Scientist: The target is a bacterial Cupin 2 conserved barrel domain protein: MEIPVGNLLRIASDTTDREHIHSLLVNDALRIEQIVSYGHPSPAGFWYDQPDPEWVMLVQGSATLAFDGEGAVNLKAGDYLLIPAHRRHRVESVSADALWLAVHFRQPKVTF

The starting antibody Fv, numbered sequentially along each chain, is: VH: EVQLVQSGAEVKKPGESLKISCKGSGYTYHRSRNHWVRQAPGQRLEWMGSINIYYGNTAYNQKFKDRFVFSLDTSVSTAYLQISSLKAEDTAVYYCARDKDYYLPYWGQGTTVTVSS VL: DIQMTQSPSSVSASVGDRVTITCSASQGFYGLFNWYQQKPGKAPKLLIYHTSRLHSGVPSRFSGSGSGTDFTLTISSLQPEDFATYYCQYVIDDTATFGGGTKLEIK

Modelled complex:
């Protein structure tokens, strides 16, 4: 019996002219992604507004995340945070070697 | 709300080339891809590949890595499918679609291509 | 590459019937599964995304389920407008694969 083993630090990319996103695990409950930035921040004027919350960790490098109306957060390797659903944010700056682990997940609905 | 409008029907002879356009309106998201899907008469949907609408990087189904080229003109929010050296078997409806979070809620109306002598 | 096996290839049913369509992926666990409806001469329309999420405007008689490599679309009580061809789709990263389709016919 073989259980596949991945390595988050393994980067298999031919180019550095864009960010690369690779799915590590996807099911009905969550999506786990490797993000390799290659120094590419969010496009000018772009703000993320996501329906699901995102737990994200900067595994390698440095970055600045900007939150609409709340200023910015500087991140170094090992830092993580939870971005709530619909919290508008963008990557203001990011180092060439930045590598992220992102987890998007569904929140349970409140039932009465 | 994203809307996709494709160019009109084409009738071509074998050996000719054509270029199908897919003009998008609505927001642009740098992770969204424009997908091309082929359906020959009476046949199943075939995924041909996709192109990122911001970065322009492509992914091709191996079956369509020859003679089929995806491109963009971001200045007019338009994706293109170019088919060269047309064959009779290229007769099909060609759809463009745009993804959202790994599913396809937005579809163009389709472009009918007929290749006959 | 991932291969999709969709069954049945066709089904004949009456208004009010419960219909189940299945898809199996040759590999699983790392992609997302969607369902589409297509009527003759029209582009496909999204029904279900991410296994079980109902797309906006789709009637609640449609439901999706599954895990691993095996996925199911259920129509709990067929209506006249439900006679169409149905396609499953598996998506991983930048690639997608459609199933062979299931033609749902009246009678």
């Amino acid at each position: 019996m073989e259980i596949p083993v991945g390595n988050l630090l393994r980067i298999a990319s031919d180019t550095t002219d864009r960010e690369h996103i690779h799915s590590l695990l996807v099911n009905d409950a969550l999506r786990i992604e490797q993000i390799v930035s290659y120094g590419h921040p969010s496009p000018a004027g772009f703000w993320y507004d996501q329906p699901d919350p995102e737990w994200v960790m900067l595994v390698q490098g440095s970055a600045t995340l900007a939150f609409d109306g709340e200023g910015a957060v500087n991140l170094k390797a090992g830092d993580y945070l939870l971005i709530p659903a619909h919290r508008r944010h963008r990557v203001e700056s990011v180092s060439a070697d930045a590598l992220w682990l992102a987890v998007h997940f569904r929140q349970p609905k409140v039932t009465f | 709300e994203v809307q996709l409008v494709q160019s009109g029907a084409e009738v071509k002879k074998p050996g000719e080339s054509l270029k199908i356009s897919c003009k998008g309106s609505g927001y642009t998201y740098h992770r969204s891809r424009n997908h091309w899907v082929r359906q020959a008469p009476g046949q199943r949907l075939e995924w041909m590949g996709s192109i990122n609408i911001y970065y322009g990087n492509t992914a091709y189904n191996q079956k369509f890595k020859d003679r089929f080229v995806f491109s963009l003109d971001t200045s007019v929010s338009t994706a293109y499918l170019q088919i060269s050296s047309l064959k009779a078997e290229d007769t099909a409806v060609y759809y463009c679609a745009r993804d959202k979070d790994y599913y396809l809620p937005y579809w163009g109306q389709g472009t009918t291509v007929t290749v006959s002598s | 590459d991932i291969q999709m096996t969709q069954s049945p290839s066709s089904v004949s049913a009456s208004v009010g019937d419960r219909v189940t369509i299945t898809c199996s992926a040759s590999q699983g666990f790392y992609g997302l599964f969607n369902w589409y409806q297509q009527k003759p001469g029209k582009a496909p329309k999204l029904l279900i995304y991410h296994t079980s999420r109902l797309h906006s405007g789709v009637p609640s008689r449609f439901s999706g389920s599954g895990s691993g490599t095996d996925f199911t679309l259920t129509i709990s009580s067929l209506q006249p407008e439900d006679f169409a061809t149905y396609y499953c789709q598996y998506v991983i990263d930048d690639t997608a694969t459609f199933g062979g389709g299931t033609k749902l016919e009246i009678k």

Colleague: Every structure and binding outcome here is predicted by a model rather than measured.

Scientist: With H: and L: marking the antibody chains and target residues unprefixed, what do H:T28I and H:Y102R do? H:Thr28 has no steady contact, and H:Tyr102 rests against Arg31.

Colleague: The modelled interaction gets stronger, making this candidate the parent for further mutations. H:Arg102 forms a salt bridge with Glu33 and a hydrogen bond with Ser23, while H:Ile28 grazes Phe46. Elsewhere, H:Arg31 gains a hydrogen bond to Tyr48, and L:Phe29 a backbone one to Val26. The charge pair plausibly helps, though neither mutation is tested alone.

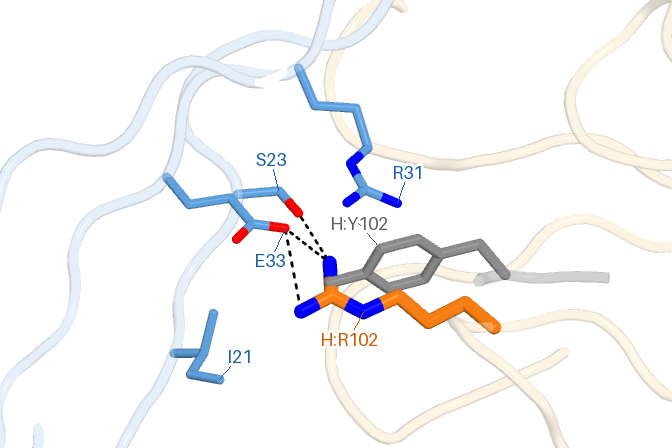
H:Y102R, with the old side chain gray, the new one orange, and target residues Ser23, Arg31 and Glu33 blue. In every panel, a dashed line is a polar contact in that particular model; a bond that most other predictions lack is treated as absent in the text.

Scientist: What about L:T51N with L:R53K? L:Thr51 brushes Asp28, while L:Arg53 pairs with Asp52 and lies against the like-charged Arg106.

Colleague: This scores far below the parent, with no reliable placement on the target. Lysine keeps the charge, so side-chain shape may matter at either position.

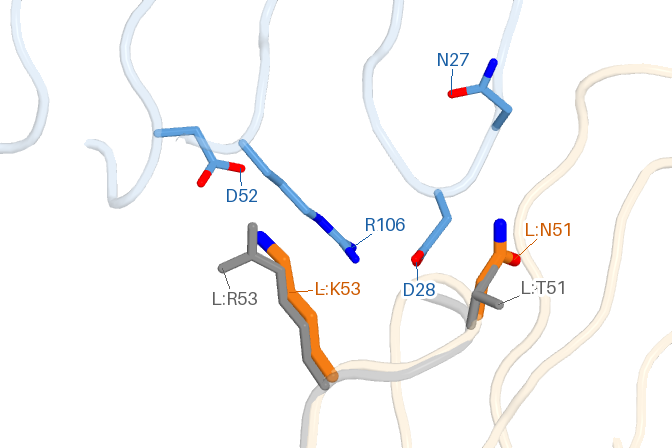
L:R53K and L:T51N overlaid on the parent's pose, near Asp28, Asp52 and Arg106.

Scientist: And H:Y29W with L:D93N? H:Tyr29 contacts Phe46 and Tyr48, and L:Asp93 hydrogen-bonds to His22 and the Ser23 backbone.

Colleague: They are predicted to diminish binding. H:Trp29 keeps only Phe46, and L:Asn93 touches His22 without either hydrogen bond. Either loss could contribute.

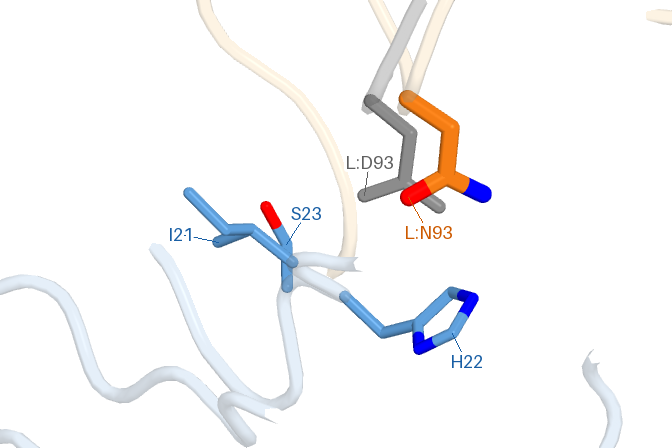
L:D93N beside Ile21, His22 and Ser23.

Scientist: H:His30 hydrogen-bonds to Glu19 and Tyr48 and sits against Pro43 and Phe46. How does H:H30P fare?

Colleague: It scores about level with the parent and is not kept. Proline retains Pro43 and Phe46 without the hydrogen bonds, suggesting those are dispensable. H:Tyr55 gains contact with His40, while H:Tyr27 loses Phe46.

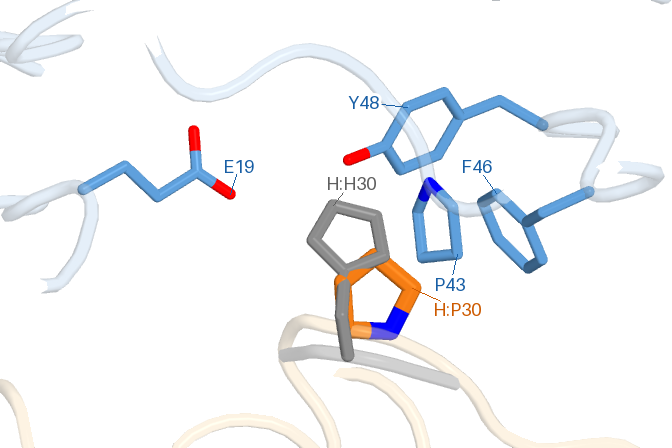
H:H30P among Glu19, Pro43, Phe46 and Tyr48.

Scientist: Suppose H:H30P comes with L:I92K, where the isoleucine has no stable target contact?

Colleague: That pair is predicted to boost binding, and both carry forward. Proline sits as before. Since it is neutral alone, the gain seems to need L:Lys92, but the lysine makes no steady contact that would explain it.

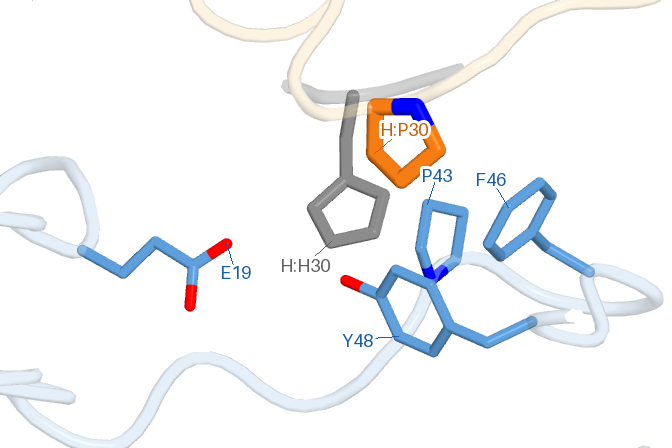
H:H30P in this candidate, with Glu19, Pro43, Phe46 and Tyr48.

Scientist: L:Leu32 lies against Val26 and Arg31. What happens with L:L32F?

Colleague: It scores above the parent and replaces it. Phenylalanine keeps both partners, and its broader ring probably covers them better. H:Arg102 loses its hydrogen bond to Ser23, which thus appears optional.

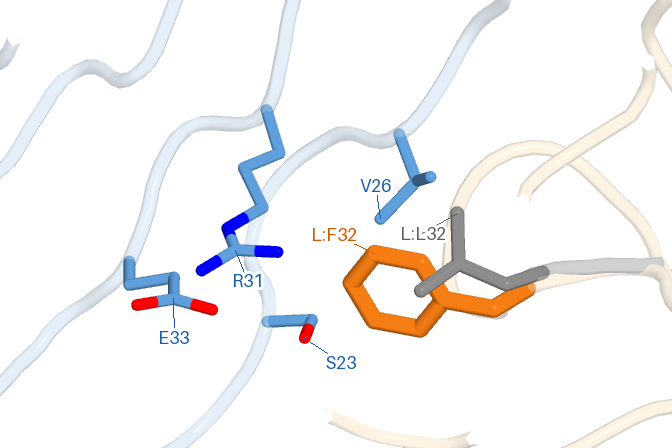
L:L32F near Ser23, Val26, Arg31 and Glu33.

Scientist: How about H:K100H with L:F29D? H:Lys100 has no lasting contact, while L:Phe29 touches Leu25 and bonds backbone to backbone with Val26.

Colleague: Predicted binding hardly changes, so the parent stays. H:His100 also lacks a partner, and L:Asp29 keeps both contacts. A main-chain bond presumably asks little of the side chain.

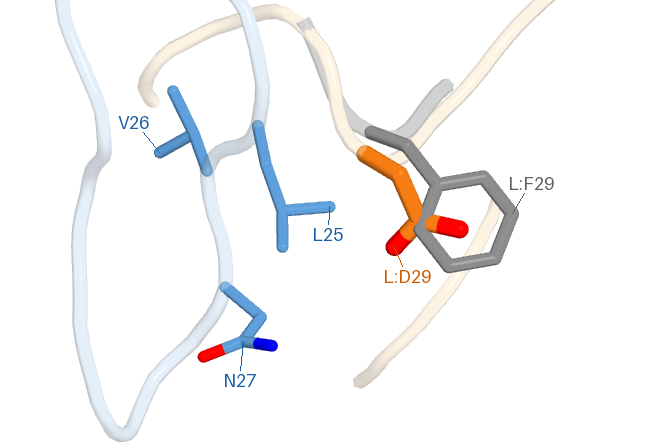
L:F29D alongside Leu25, Val26 and Asn27.

Scientist: L:Arg53 has both Asp52 and Arg106 as neighbours. What does reversing its charge with L:R53D do?

Colleague: The modelled interaction gets weaker. Aspartate forms salt bridges with Arg106 and Lys109, but the Asp52 bridge goes, L:Thr51 loses Asp28, and L:Ser52 loses Arg106. The new pairs apparently cannot replace the loop's original network.

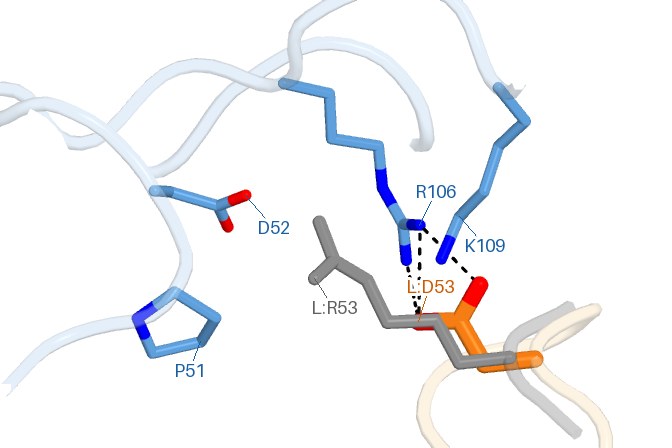
L:R53D with Asp52, Arg106 and Lys109.

Scientist: Consider H:D101E with H:R102Q. H:Asp101 pairs with Arg31, and H:Arg102 with Glu33.

Colleague: Predicted binding drops sharply. H:Glu101 keeps its bridge, but H:Gln102 disengages. H:Arg31 switches to Glu33, abandoning Glu19 and Tyr48, so leaving Glu33 unpaired may disturb a neighbouring loop too.

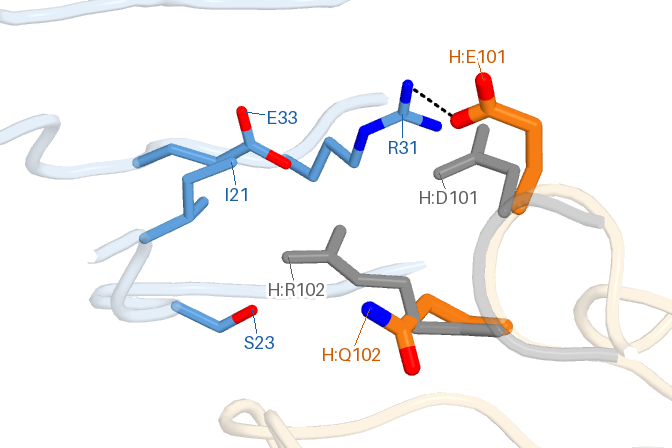
H:R102Q and H:D101E near Ser23, Arg31 and Glu33.

Scientist: What of H:R31D with L:D93L? H:Arg31 pairs with Glu19, touches Ile21 and hydrogen-bonds to Tyr48, while L:Asp93 holds His22 and Ser23.

Colleague: The candidate scores far lower and has no dependable bound structure. An acid beside Glu19 would likely be repelled, and leucine's side chain cannot hydrogen-bond, so both are suspect.

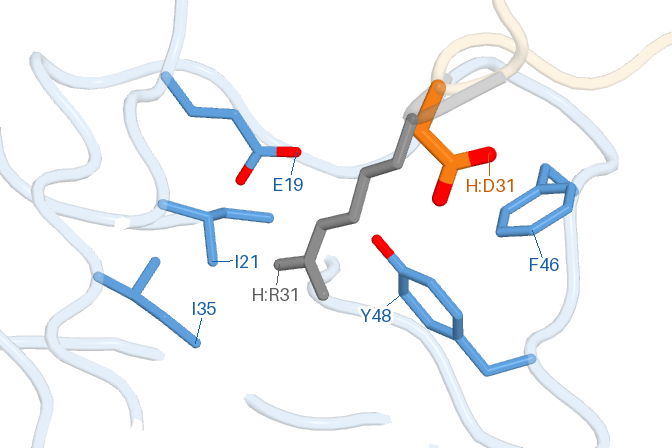
H:R31D overlaid on the parent's pose, near Glu19, Ile21 and Tyr48.

Scientist: And H:R31Y with L:R53F, replacing the arginines that pair with Glu19 and Asp52?

Colleague: They are predicted to diminish binding greatly, and the pose is uncertain. Neither ring offers those acids a positive charge, which may be the cause.

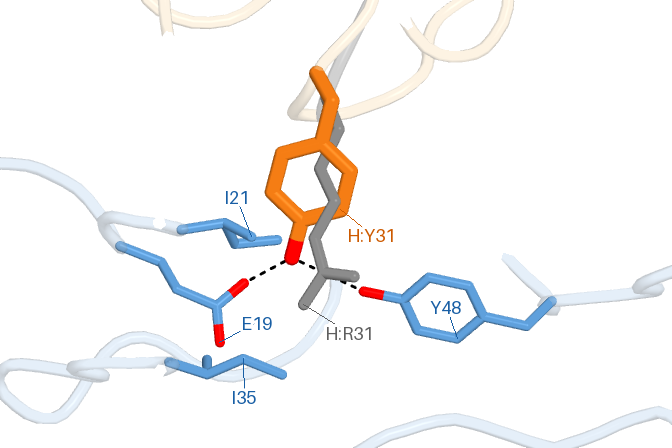
H:R31Y among Glu19, Ile21, Ile35 and Tyr48.

Scientist: What does L:F29L do, where phenylalanine meets Leu25 and the Val26 backbone?

Colleague: The modelled interaction is about as strong, and the parent remains. Leucine loses Leu25 but keeps the backbone bond, again suggesting a tolerant position.

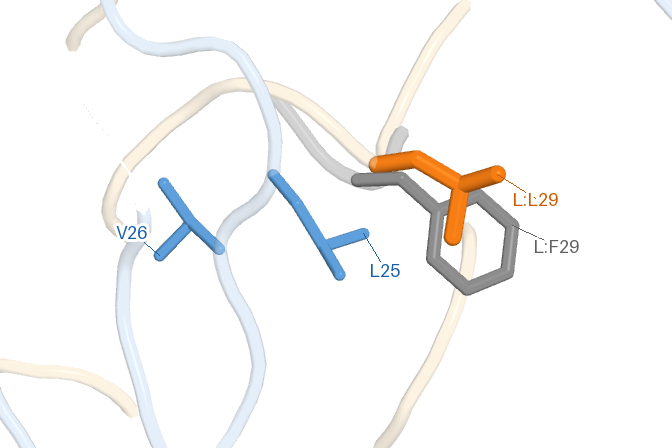
L:F29L beside Leu25 and Val26.

Scientist: Take H:Y54E with L:S52R. H:Tyr54 leans on Pro43, and L:Ser52 hydrogen-bonds to Asp28 and Arg106.

Colleague: That scores far below the parent, without a trustworthy pose. Arginine might crowd and repel Arg106, and glutamate may cover Pro43 poorly.

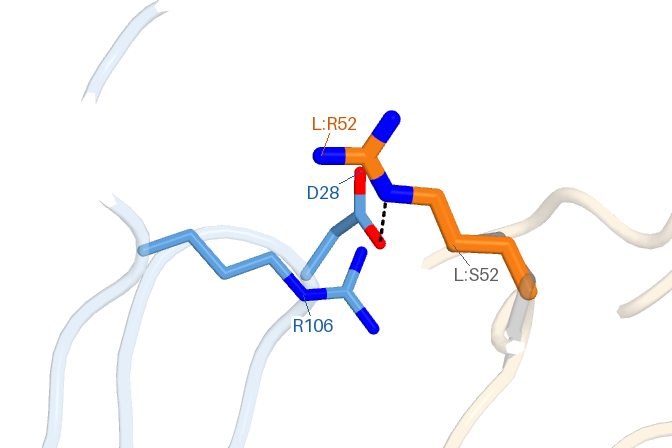
L:S52R with Asp28 and Arg106.

Scientist: How do H:Y29D and H:D101N fare? The tyrosine contacts Phe46 and Tyr48, and the aspartate bridges to Arg31.

Colleague: Predicted binding holds roughly steady, and neither is adopted. H:Asp29 still touches Phe46, and H:Asn101 hydrogen-bonds to Arg31, so a neutral polar partner may suffice there.

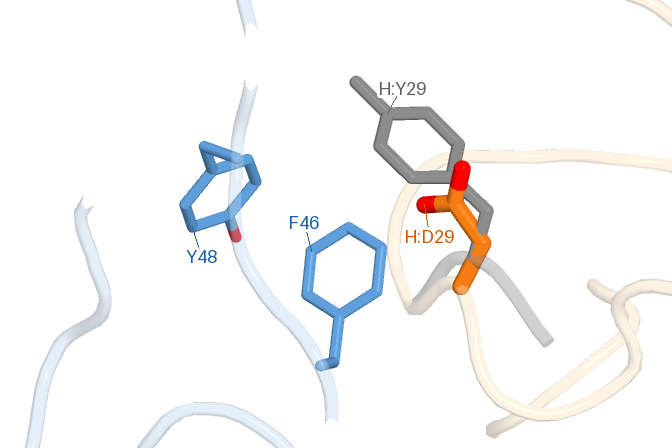
H:Y29D next to Phe46 and Tyr48.

Scientist: What about H:Y27F with L:D93L? H:Tyr27 skims Trp47, and L:Asp93 bonds to His22 and Ser23.

Colleague: The modelled interaction gets much weaker. H:Phe27 reaches Phe46, but L:Leu93 merely grazes Ile21, and H:Tyr55 loses His40. Each candidate replacing L:Asp93 scores lower, implicating its hydrogen bonds, although another mutation always accompanies the change.

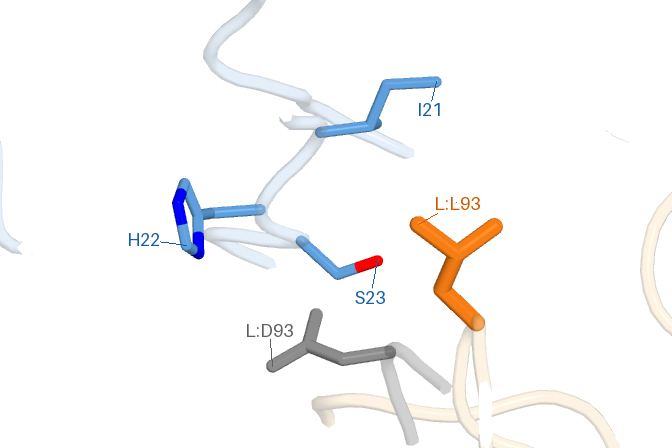
L:D93L near Ile21, His22 and Ser23.

Scientist: And H:D101Y alone, at the salt bridge to Arg31?

Colleague: It is predicted to diminish binding. Tyrosine lies against Arg31 and hydrogen-bonds to Glu33, while H:Arg102 loses its Glu33 bridge. Since asparagine seems tolerated, the likely problem is the ring displacing its neighbour.

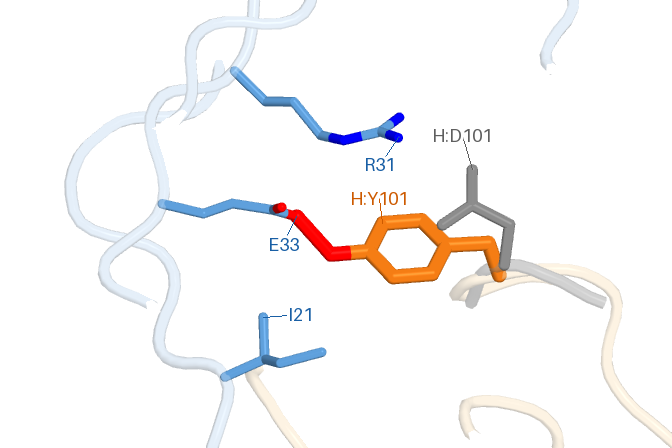
H:D101Y with Ile21, Arg31 and Glu33.

Scientist: L:Gly31 only just reaches Val26. What follows from L:G31R?

Colleague: It scores far below the parent, and no convincing complex emerges. There may be no room for a long side chain, or the loop may need glycine's flexibility.

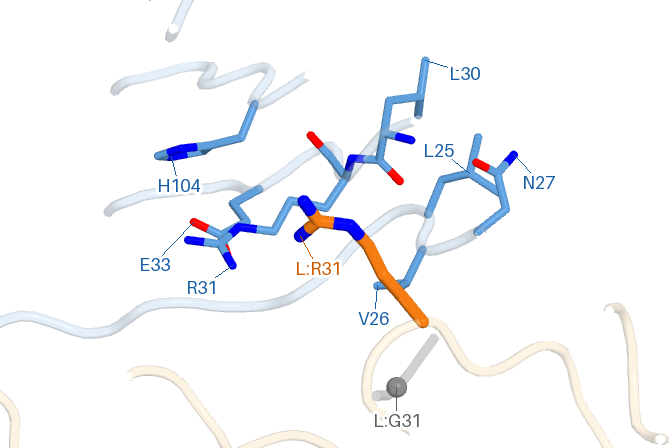
L:G31R overlaid on the parent's pose, near Val26, Asn27, Leu30 and Arg31.

Scientist: What about H:Y55F with L:F32M? H:Tyr55 covers Arg18, Glu19 and His40, and L:Phe32 covers Val26 and Arg31.

Colleague: The modelled interaction weakens. Both replacements keep the same partners, so the contacts do not explain it. A preference for a ring at L:32 would fit the leucine comparison, but the lost hydroxyl could also matter.

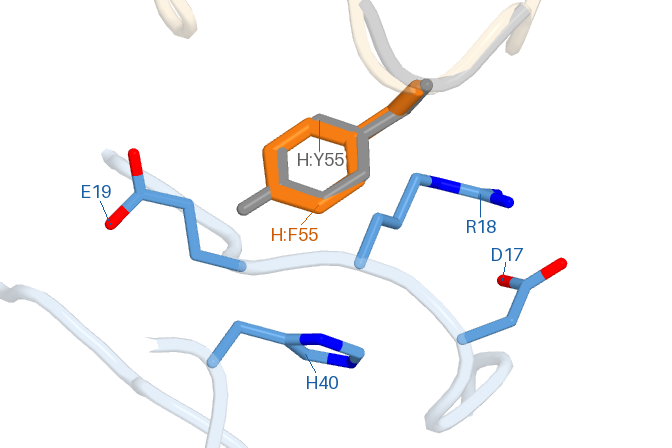
H:Y55F beside Arg18, Glu19 and His40.

Scientist: Which candidate comes out best overall?

Colleague: The one carrying H:T28I, H:H30P, H:Y102R, L:L32F and L:I92K, which scores far above the start and has a confidently predicted interface: VH: EVQLVQSGAEVKKPGESLKISCKGSGYIYPRSRNHWVRQAPGQRLEWMGSINIYYGNTAYNQKFKDRFVFSLDTSVSTAYLQISSLKAEDTAVYYCARDKDRYLPYWGQGTTVTVSS VL: DIQMTQSPSSVSASVGDRVTITCSASQGFYGFFNWYQQKPGKAPKLLIYHTSRLHSGVPSRFSGSGSGTDFTLTISSLQPEDFATYYCQYVKDDTATFGGGTKLEIK

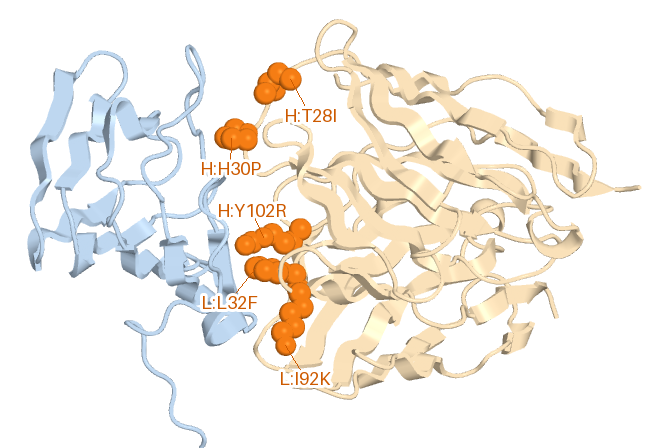
The final complex, with the target pale blue, the binder pale orange and side chains that differ from the start as orange spheres.

Scientist: So what does this target want from a binder?

Colleague: The predictions favor arginines facing its acids: H:Arg31 at Glu19, H:Arg102 at Glu33 and L:Arg53 at Asp52. They also favor compact polar residues, with L:Asp93 at His22 and Ser23, L:Ser52 at Asp28 and Arg106, and aspartate or perhaps asparagine at H:101 facing Arg31. Rings supply packing, most clearly L:Phe32 over Val26 and Arg31, with H:Tyr54 on Pro43 and H:Tyr55 along Arg18 and Glu19. H:29, H:30 and L:29 appear more forgiving.

Much of this rests on paired mutations, but the predictions argue against bulk at L:31, L:52 or H:101, a hydrophobic residue at L:93, and replacing those arginines, even when the substitute forms new salt bridges.